A binder for this site on the PRC barrel domain of Acidiphilium cryptum ribosome maturation factor RimM faces a mixed chemical problem: it must cover exposed nonpolar side chains while accommodating nearby acidic groups and backbone atoms that need hydrogen-bond partners.

Target sequence: EDEFYFADLIGLHAVGPDGAALGTIRAVHDFGAGASIELSDGSLLPFTRAVVPEIDLPGGRAVVVRPVEVE

The starting minibinder, 89 residues long: DIKVLLVGNKVLLAMKDKKGNLRFIVVRLNKDSEKLKKLTAKTTYKLFKKGTSFSKLYRKVKKKAKKADPSVDLIIQVYKIDENDIINN

This is the structural model for those sequences.
């Protein structure tokens, strides 16, 4: 039901939860047990529900929430 | 148990800390150098396995990289990942 291929993500417009434009998804890098999305500015983010809470393939966009760095 | 990806000017590592938390580590270099990517990946892995705090790890990885090439600079970003939150598993 929630099936999609990583290749389908390439080219989607990444938007923040407030609607801010974050560029596009340029690549998806498969790690086996997880993946990383690469935005057009070169940033790499983990592909998790917290970071990508919504994917709208027909609309050509995905909501991306930049995670808070921890240390 | 460790996942490493070298892509462009970046090194990506996914590995668990001593508490079992999955950590997603991104090292972004100011240049695309296979030698420097491998050096920083290896150094990051070794320091992480020793339990080095991320602030110390950042300083030591940066120092080692600059020793190998004084013109290099890097940024390290560390994220804690909930394994139940990973998409496509």

All structures and changes in binding described here were computed, and none was checked by experiment. Each mutant was compared with the parent sequence, the best design up to that point. Target residues are identified as such; all others belong to the binder.

## Mutant 1: V26F

In the predictions, V26F appeared to boost binding. Valine, on strand 3, had reached only target L44, whereas phenylalanine spread across target F31, S36, L44, L45 and P46. The ring probably filled a largely nonpolar patch that valine was too small to cover. The edit was carried forward.

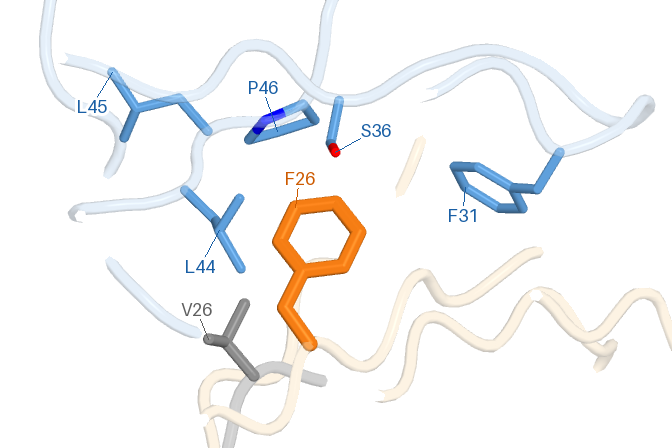
V26F, with the old side chain in gray, the new one in orange and target F31, S36, L44, L45 and P46 in blue. In every panel, a dashed line is a polar contact in that particular model; only those that persist from model to model count as bonds in the text.

## Mutant 2: K3H/I81V

The K3H/I81V mutant's predicted grip on the target was tighter than before. On strand 1, histidine lay against target A33 as lysine had. At loop position 81, the shorter valine kept target P46 but let go of target T48. These contacts do not explain the gain, and neither edit was tested alone. Both entered the parent sequence.

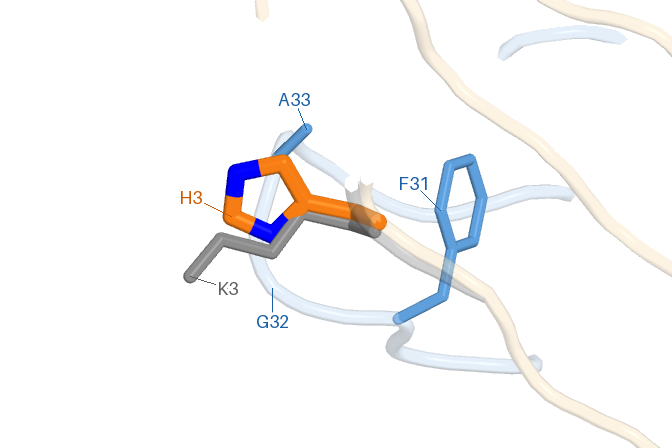
K3H beside target F31, G32 and A33.

## Mutant 3: Y79F/N88R

The Y79F/N88R mutant was predicted to bind about as well as the parent sequence. Removing the hydroxyl on strand 4 cost a hydrogen bond to the backbone of target L44, and contact with target E69 also went. On strand 5, arginine hydrogen-bonded to the backbone of target G32 and A33. Loss and gain may have cancelled, and neither edit was kept.

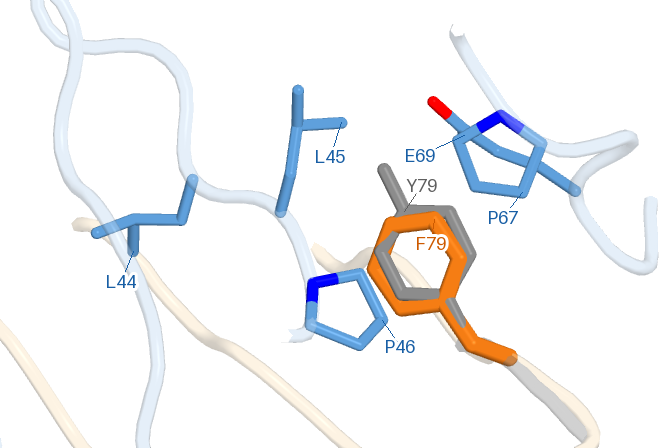
Y79F with target L44, P46, P67 and E69.

## Mutant 4: A14L/I87M

By computation, A14L/I87M appeared to compromise binding. Leucine on strand 2 kept target F31 and added target A33, while methionine preserved the contacts of I87, including backbone pairing with target F47. Binder F26, however, lost touch with target F31. Leucine may have crowded that patch, though methionine could share the blame. The pair was dropped.

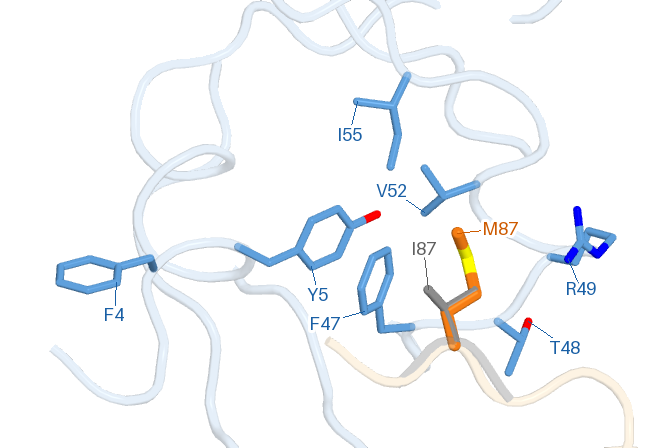
I87M near target F47, T48 and R49.

## Mutant 5: R23F/Y79F

The modelled grip of R23F/Y79F was tighter than that of the parent sequence. R23, on strand 3, had made no lasting contact, and phenylalanine only grazed target V70. F79 gave up the hydrogen bond to target L44 but stayed against target P46, P67 and E69. A less polar surface may have suited this region, although the contacts offer little explanation. Both edits were carried forward.

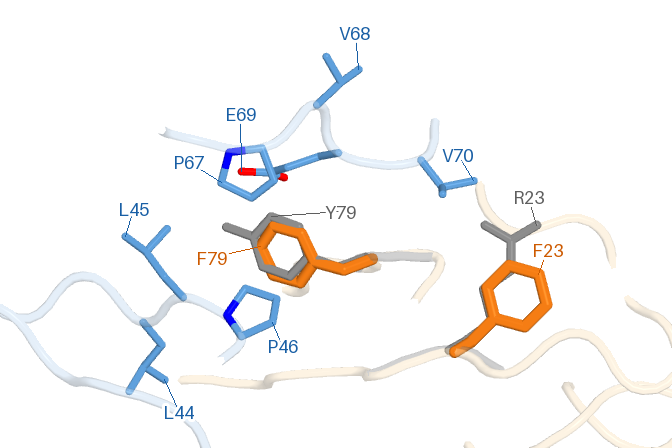
R23F and Y79F with target L44, P46, P67, E69 and V70.

## Mutant 6: H3M/I86Y

The H3M/I86Y mutant was predicted to bind far worse. Methionine added contact with target F31. On strand 5, where I86 had only skimmed the surface, tyrosine settled against target A33 and G34 and formed hydrogen bonds with target A33 and R49. The added contacts do not account for so large a loss, and the parent sequence stood.

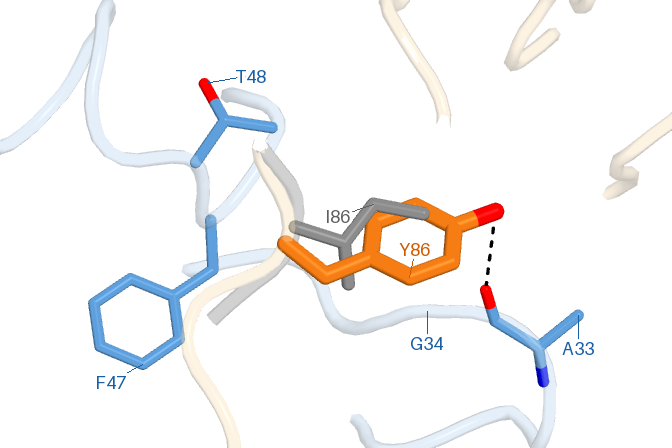
I86Y beside target A33, G34, F47 and T48.

## Mutant 7: N89H

N89H appeared neutral for predicted binding. Both side chains rested on target F6, suggesting that the binder's terminal residue gained little from a ring. Elsewhere, binder Y58 acquired a hydrogen bond to the backbone of target V70, without evident benefit. The edit was not kept.

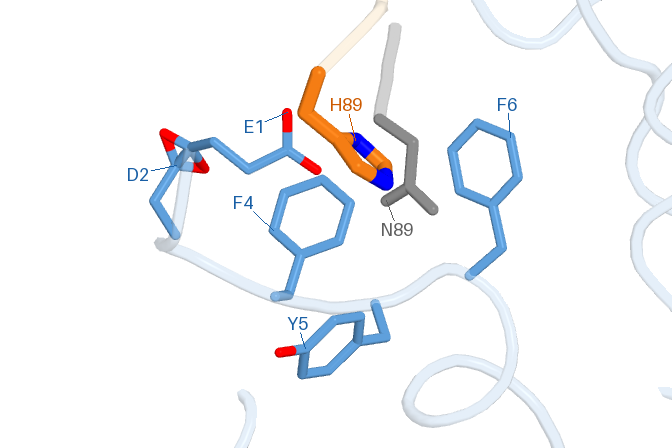
N89H near target F4, Y5 and F6.

## Mutant 8: F79Y/N88R

The computed grip of F79Y/N88R was no tighter or looser than before. Tyrosine added contact with target V68 but did not recover its hydrogen bond to target L44. Arginine again reached the backbone of target G32 and A33, perhaps merely replacing bonds to water. The parent sequence was unchanged.

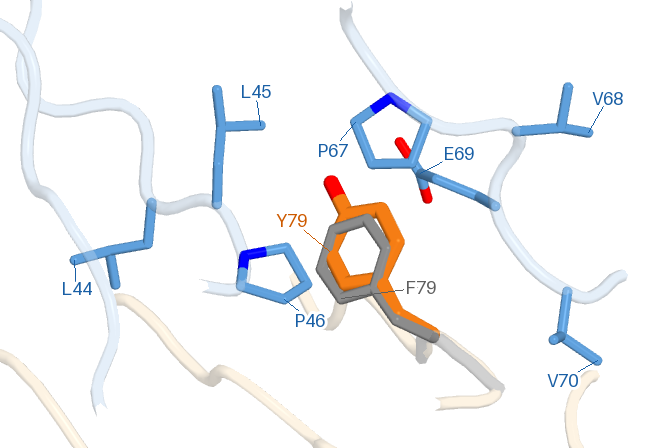
F79Y with target P46, P67, V68 and E69.

## Mutant 9: K10Y/L12S

The K10Y/L12S mutant was expected to bind about as well as the parent sequence. On strand 2, tyrosine traded lysine's salt bridge with target E38 for packing against that residue and a hydrogen bond to the backbone of target G42. Serine still met target F31, but both positions lost target H29. The new interactions may have offset these losses. Neither edit was retained.

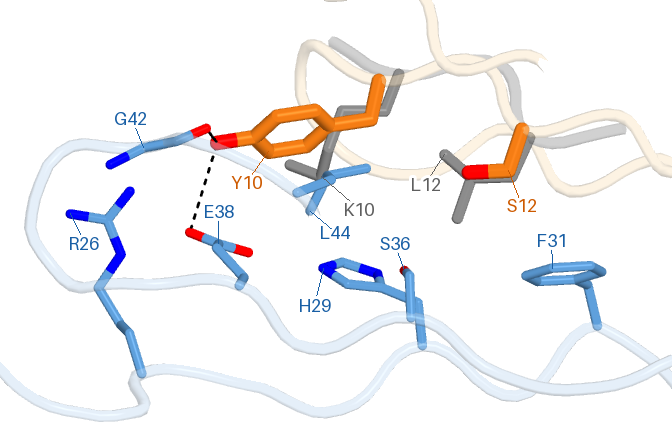
K10Y and L12S with target H29, F31, E38, G42 and L44.

## Mutant 10: H3R/F26I

In the modelling, H3R/F26I appeared to weaken binding. Arginine added contact with target F31, but isoleucine touched only target L44, as the original valine had. Uncovering the patch beneath the ring was the likelier cause, though the edits were not separated. Both were discarded.

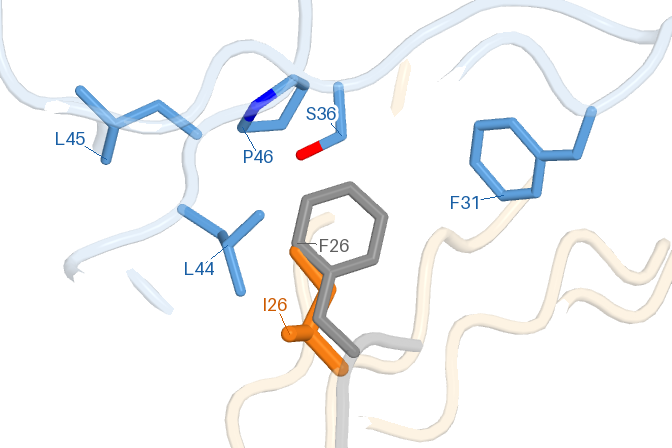
F26I against target F31, S36, L44, L45 and P46.

## Mutant 11: F24Q

The F24Q mutant's predicted hold on the target was much the same as before. Glutamine, on strand 3, kept target F31, lost target P46 and hydrogen-bonded to the backbone of target A33. An aromatic ring thus seemed dispensable here. The parent sequence kept F24.

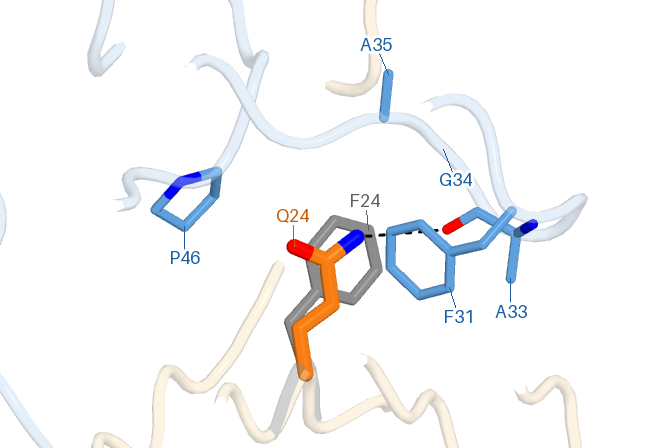
F24Q with target F31, A33 and P46.

## Mutant 12: F26N/F79L

The F26N/F79L mutant was computed to bind worse. Leucine maintained contact with target P46, P67 and E69, whereas the small, polar asparagine retained only target L44. This again pointed to the missing ring at 26, without excluding a cost at 79. The pair was set aside.

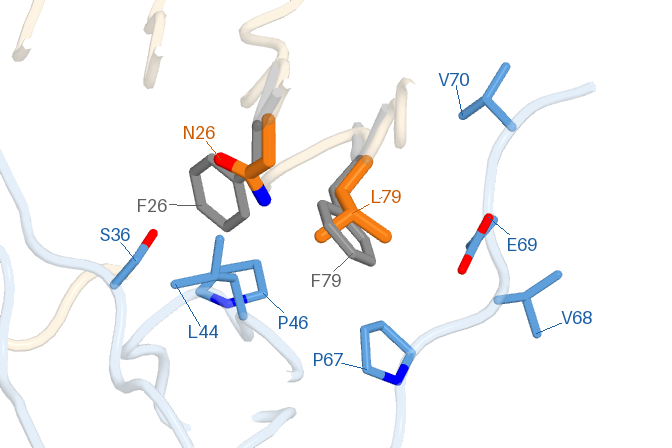
F26N and F79L with target S36, L44, P46, P67 and E69.

## Mutant 13: L12S/V81I

L12S/V81I appeared to compromise predicted binding. Serine lost target H29, as did binder K10, which now lay near the like charge of target R26. Isoleucine made fuller contact with target P46 and T48. L12S had been tolerated alongside K10Y, so its cost may depend on its neighbour, or V81I may have contributed. Neither edit was kept.

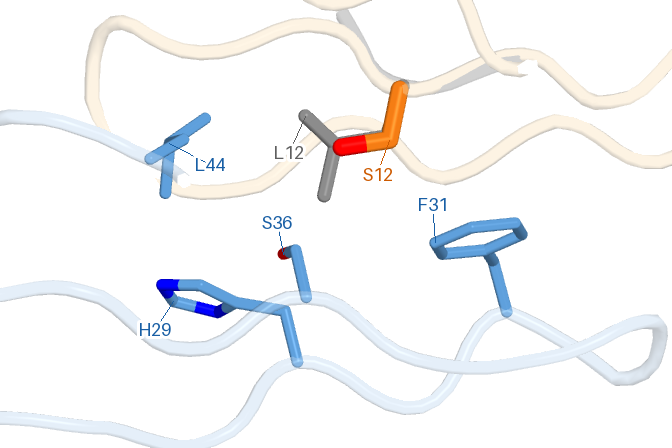
L12S beside target H29, F31, S36 and L44.

## Mutant 14: F24N

The modelled grip of F24N was neither tighter nor looser. Asparagine only brushed target F31 and P46, where phenylalanine had made firm contact. Together with F24Q, this suggested that the side chain at 24 contributed little. The parent sequence stayed as it was.

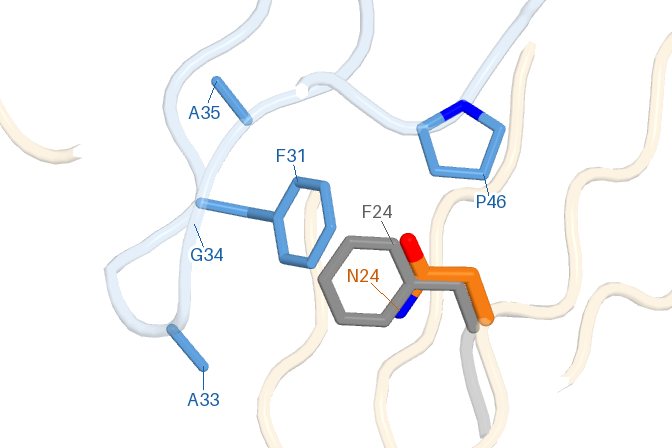
F24N near target F31, A33 and P46.

## Mutant 15: F23V/V78E

The F23V/V78E mutant was predicted to bind far worse. V78, on strand 4, had lain against target V70 and shared a backbone hydrogen bond with it. Glutamate lost that bond and most of the contact, and binder positions 23 and 54 also lost target V70. A negative charge probably suited this nonpolar residue and its acidic neighbours poorly, though F23V may have added to the damage. Both edits were dropped.

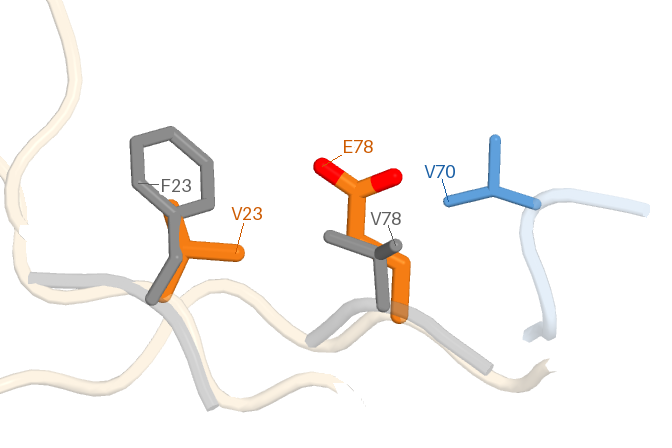
F23V and V78E with target V70.

## Mutant 16: Y58K/N88R

According to the computation, Y58K/N88R appeared to boost binding. Y58, on helix 2, had lacked a steady contact, while lysine lightly touched target V70 and E71. Arginine hydrogen-bonded to the backbone of target G32. Added positive charge may have complemented the acidic target. Earlier pairs containing N88R had been neutral, which hints at a role for lysine without isolating it. Both edits were carried forward.

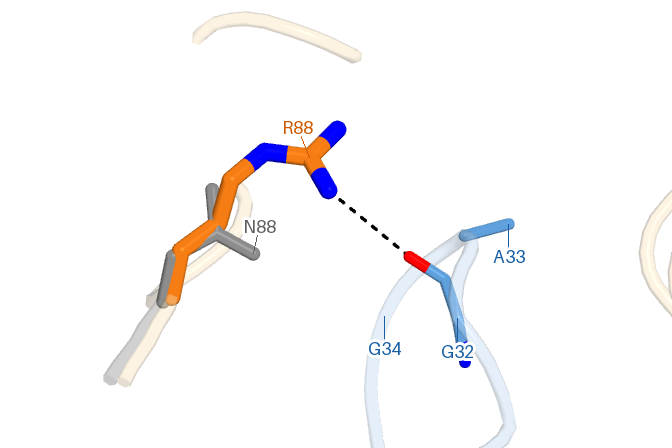
N88R beside target G32, A33 and G34.

## Mutant 17: F54V

The F54V mutant's predicted grip was essentially unchanged. Valine, on helix 2, still met target V70 and E71, although a backbone hydrogen bond to the latter disappeared. A smaller nonpolar side chain seemed sufficient, but the edit was not adopted.

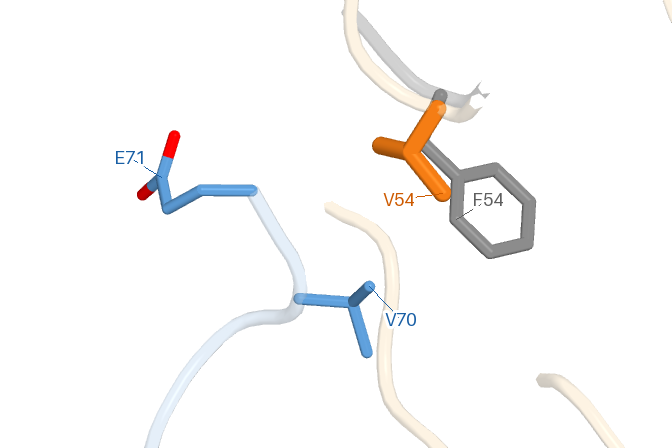
F54V with target V70 and E71.

## The best design and what the target favors

The best design was mutant 16, which differed from the start by K3H/R23F/V26F/Y58K/Y79F/I81V/N88R. It was predicted to bind far better than the starting design, with a confidently modelled interface.

Its sequence: DIHVLLVGNKVLLAMKDKKGNLFFIFVRLNKDSEKLKKLTAKTTYKLFKKGTSFSKLKRKVKKKAKKADPSVDLIIQVFKVDENDIIRN

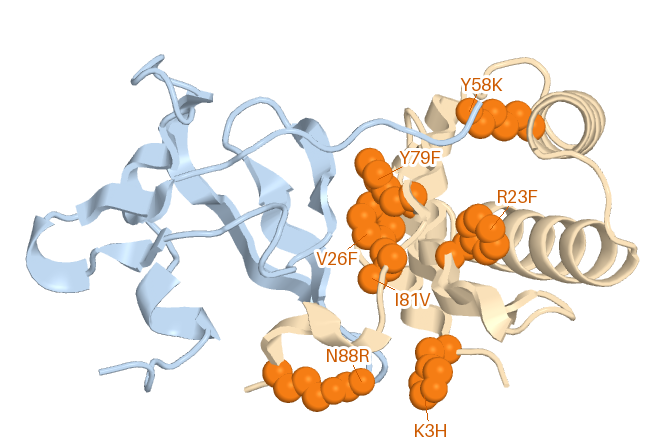
The whole final complex, with the target in pale blue, the binder in pale orange and side chains that differ from the start as orange spheres.

The predictions most clearly favored a large aromatic side chain at binder position 26, covering the patch around target F31, L44 and P46. Phenylalanine helped on its own, and both mutants that removed it fared worse. Around it, the best design placed nonpolar L5, L12 and A14 against target F31 and paired K10 with target E38.

Backbone pairing appeared to anchor the rest of the interface: V78 with target V70, and D85 and I87 with target R49 and F47, respectively. The predictions favored keeping a nonpolar, strand-forming residue at 78, with phenylalanine at 79 against target P46 and P67. Support for F79, as for H3, F23, K58, V81 and R88, came only from paired edits. Positions 24, 54 and 89 tolerated the substitutions tried.

The combinations most strongly disfavored were F23V/V78E, which put an acid beside the target's acidic tail, and H3M/I86Y, which added bulk near target A33 and G34. A14L/I87M and L12S/V81I also lowered predicted binding. Extra contacts alone were a poor guide; the predictions favored covering the central nonpolar patch while preserving the backbone pairing around it.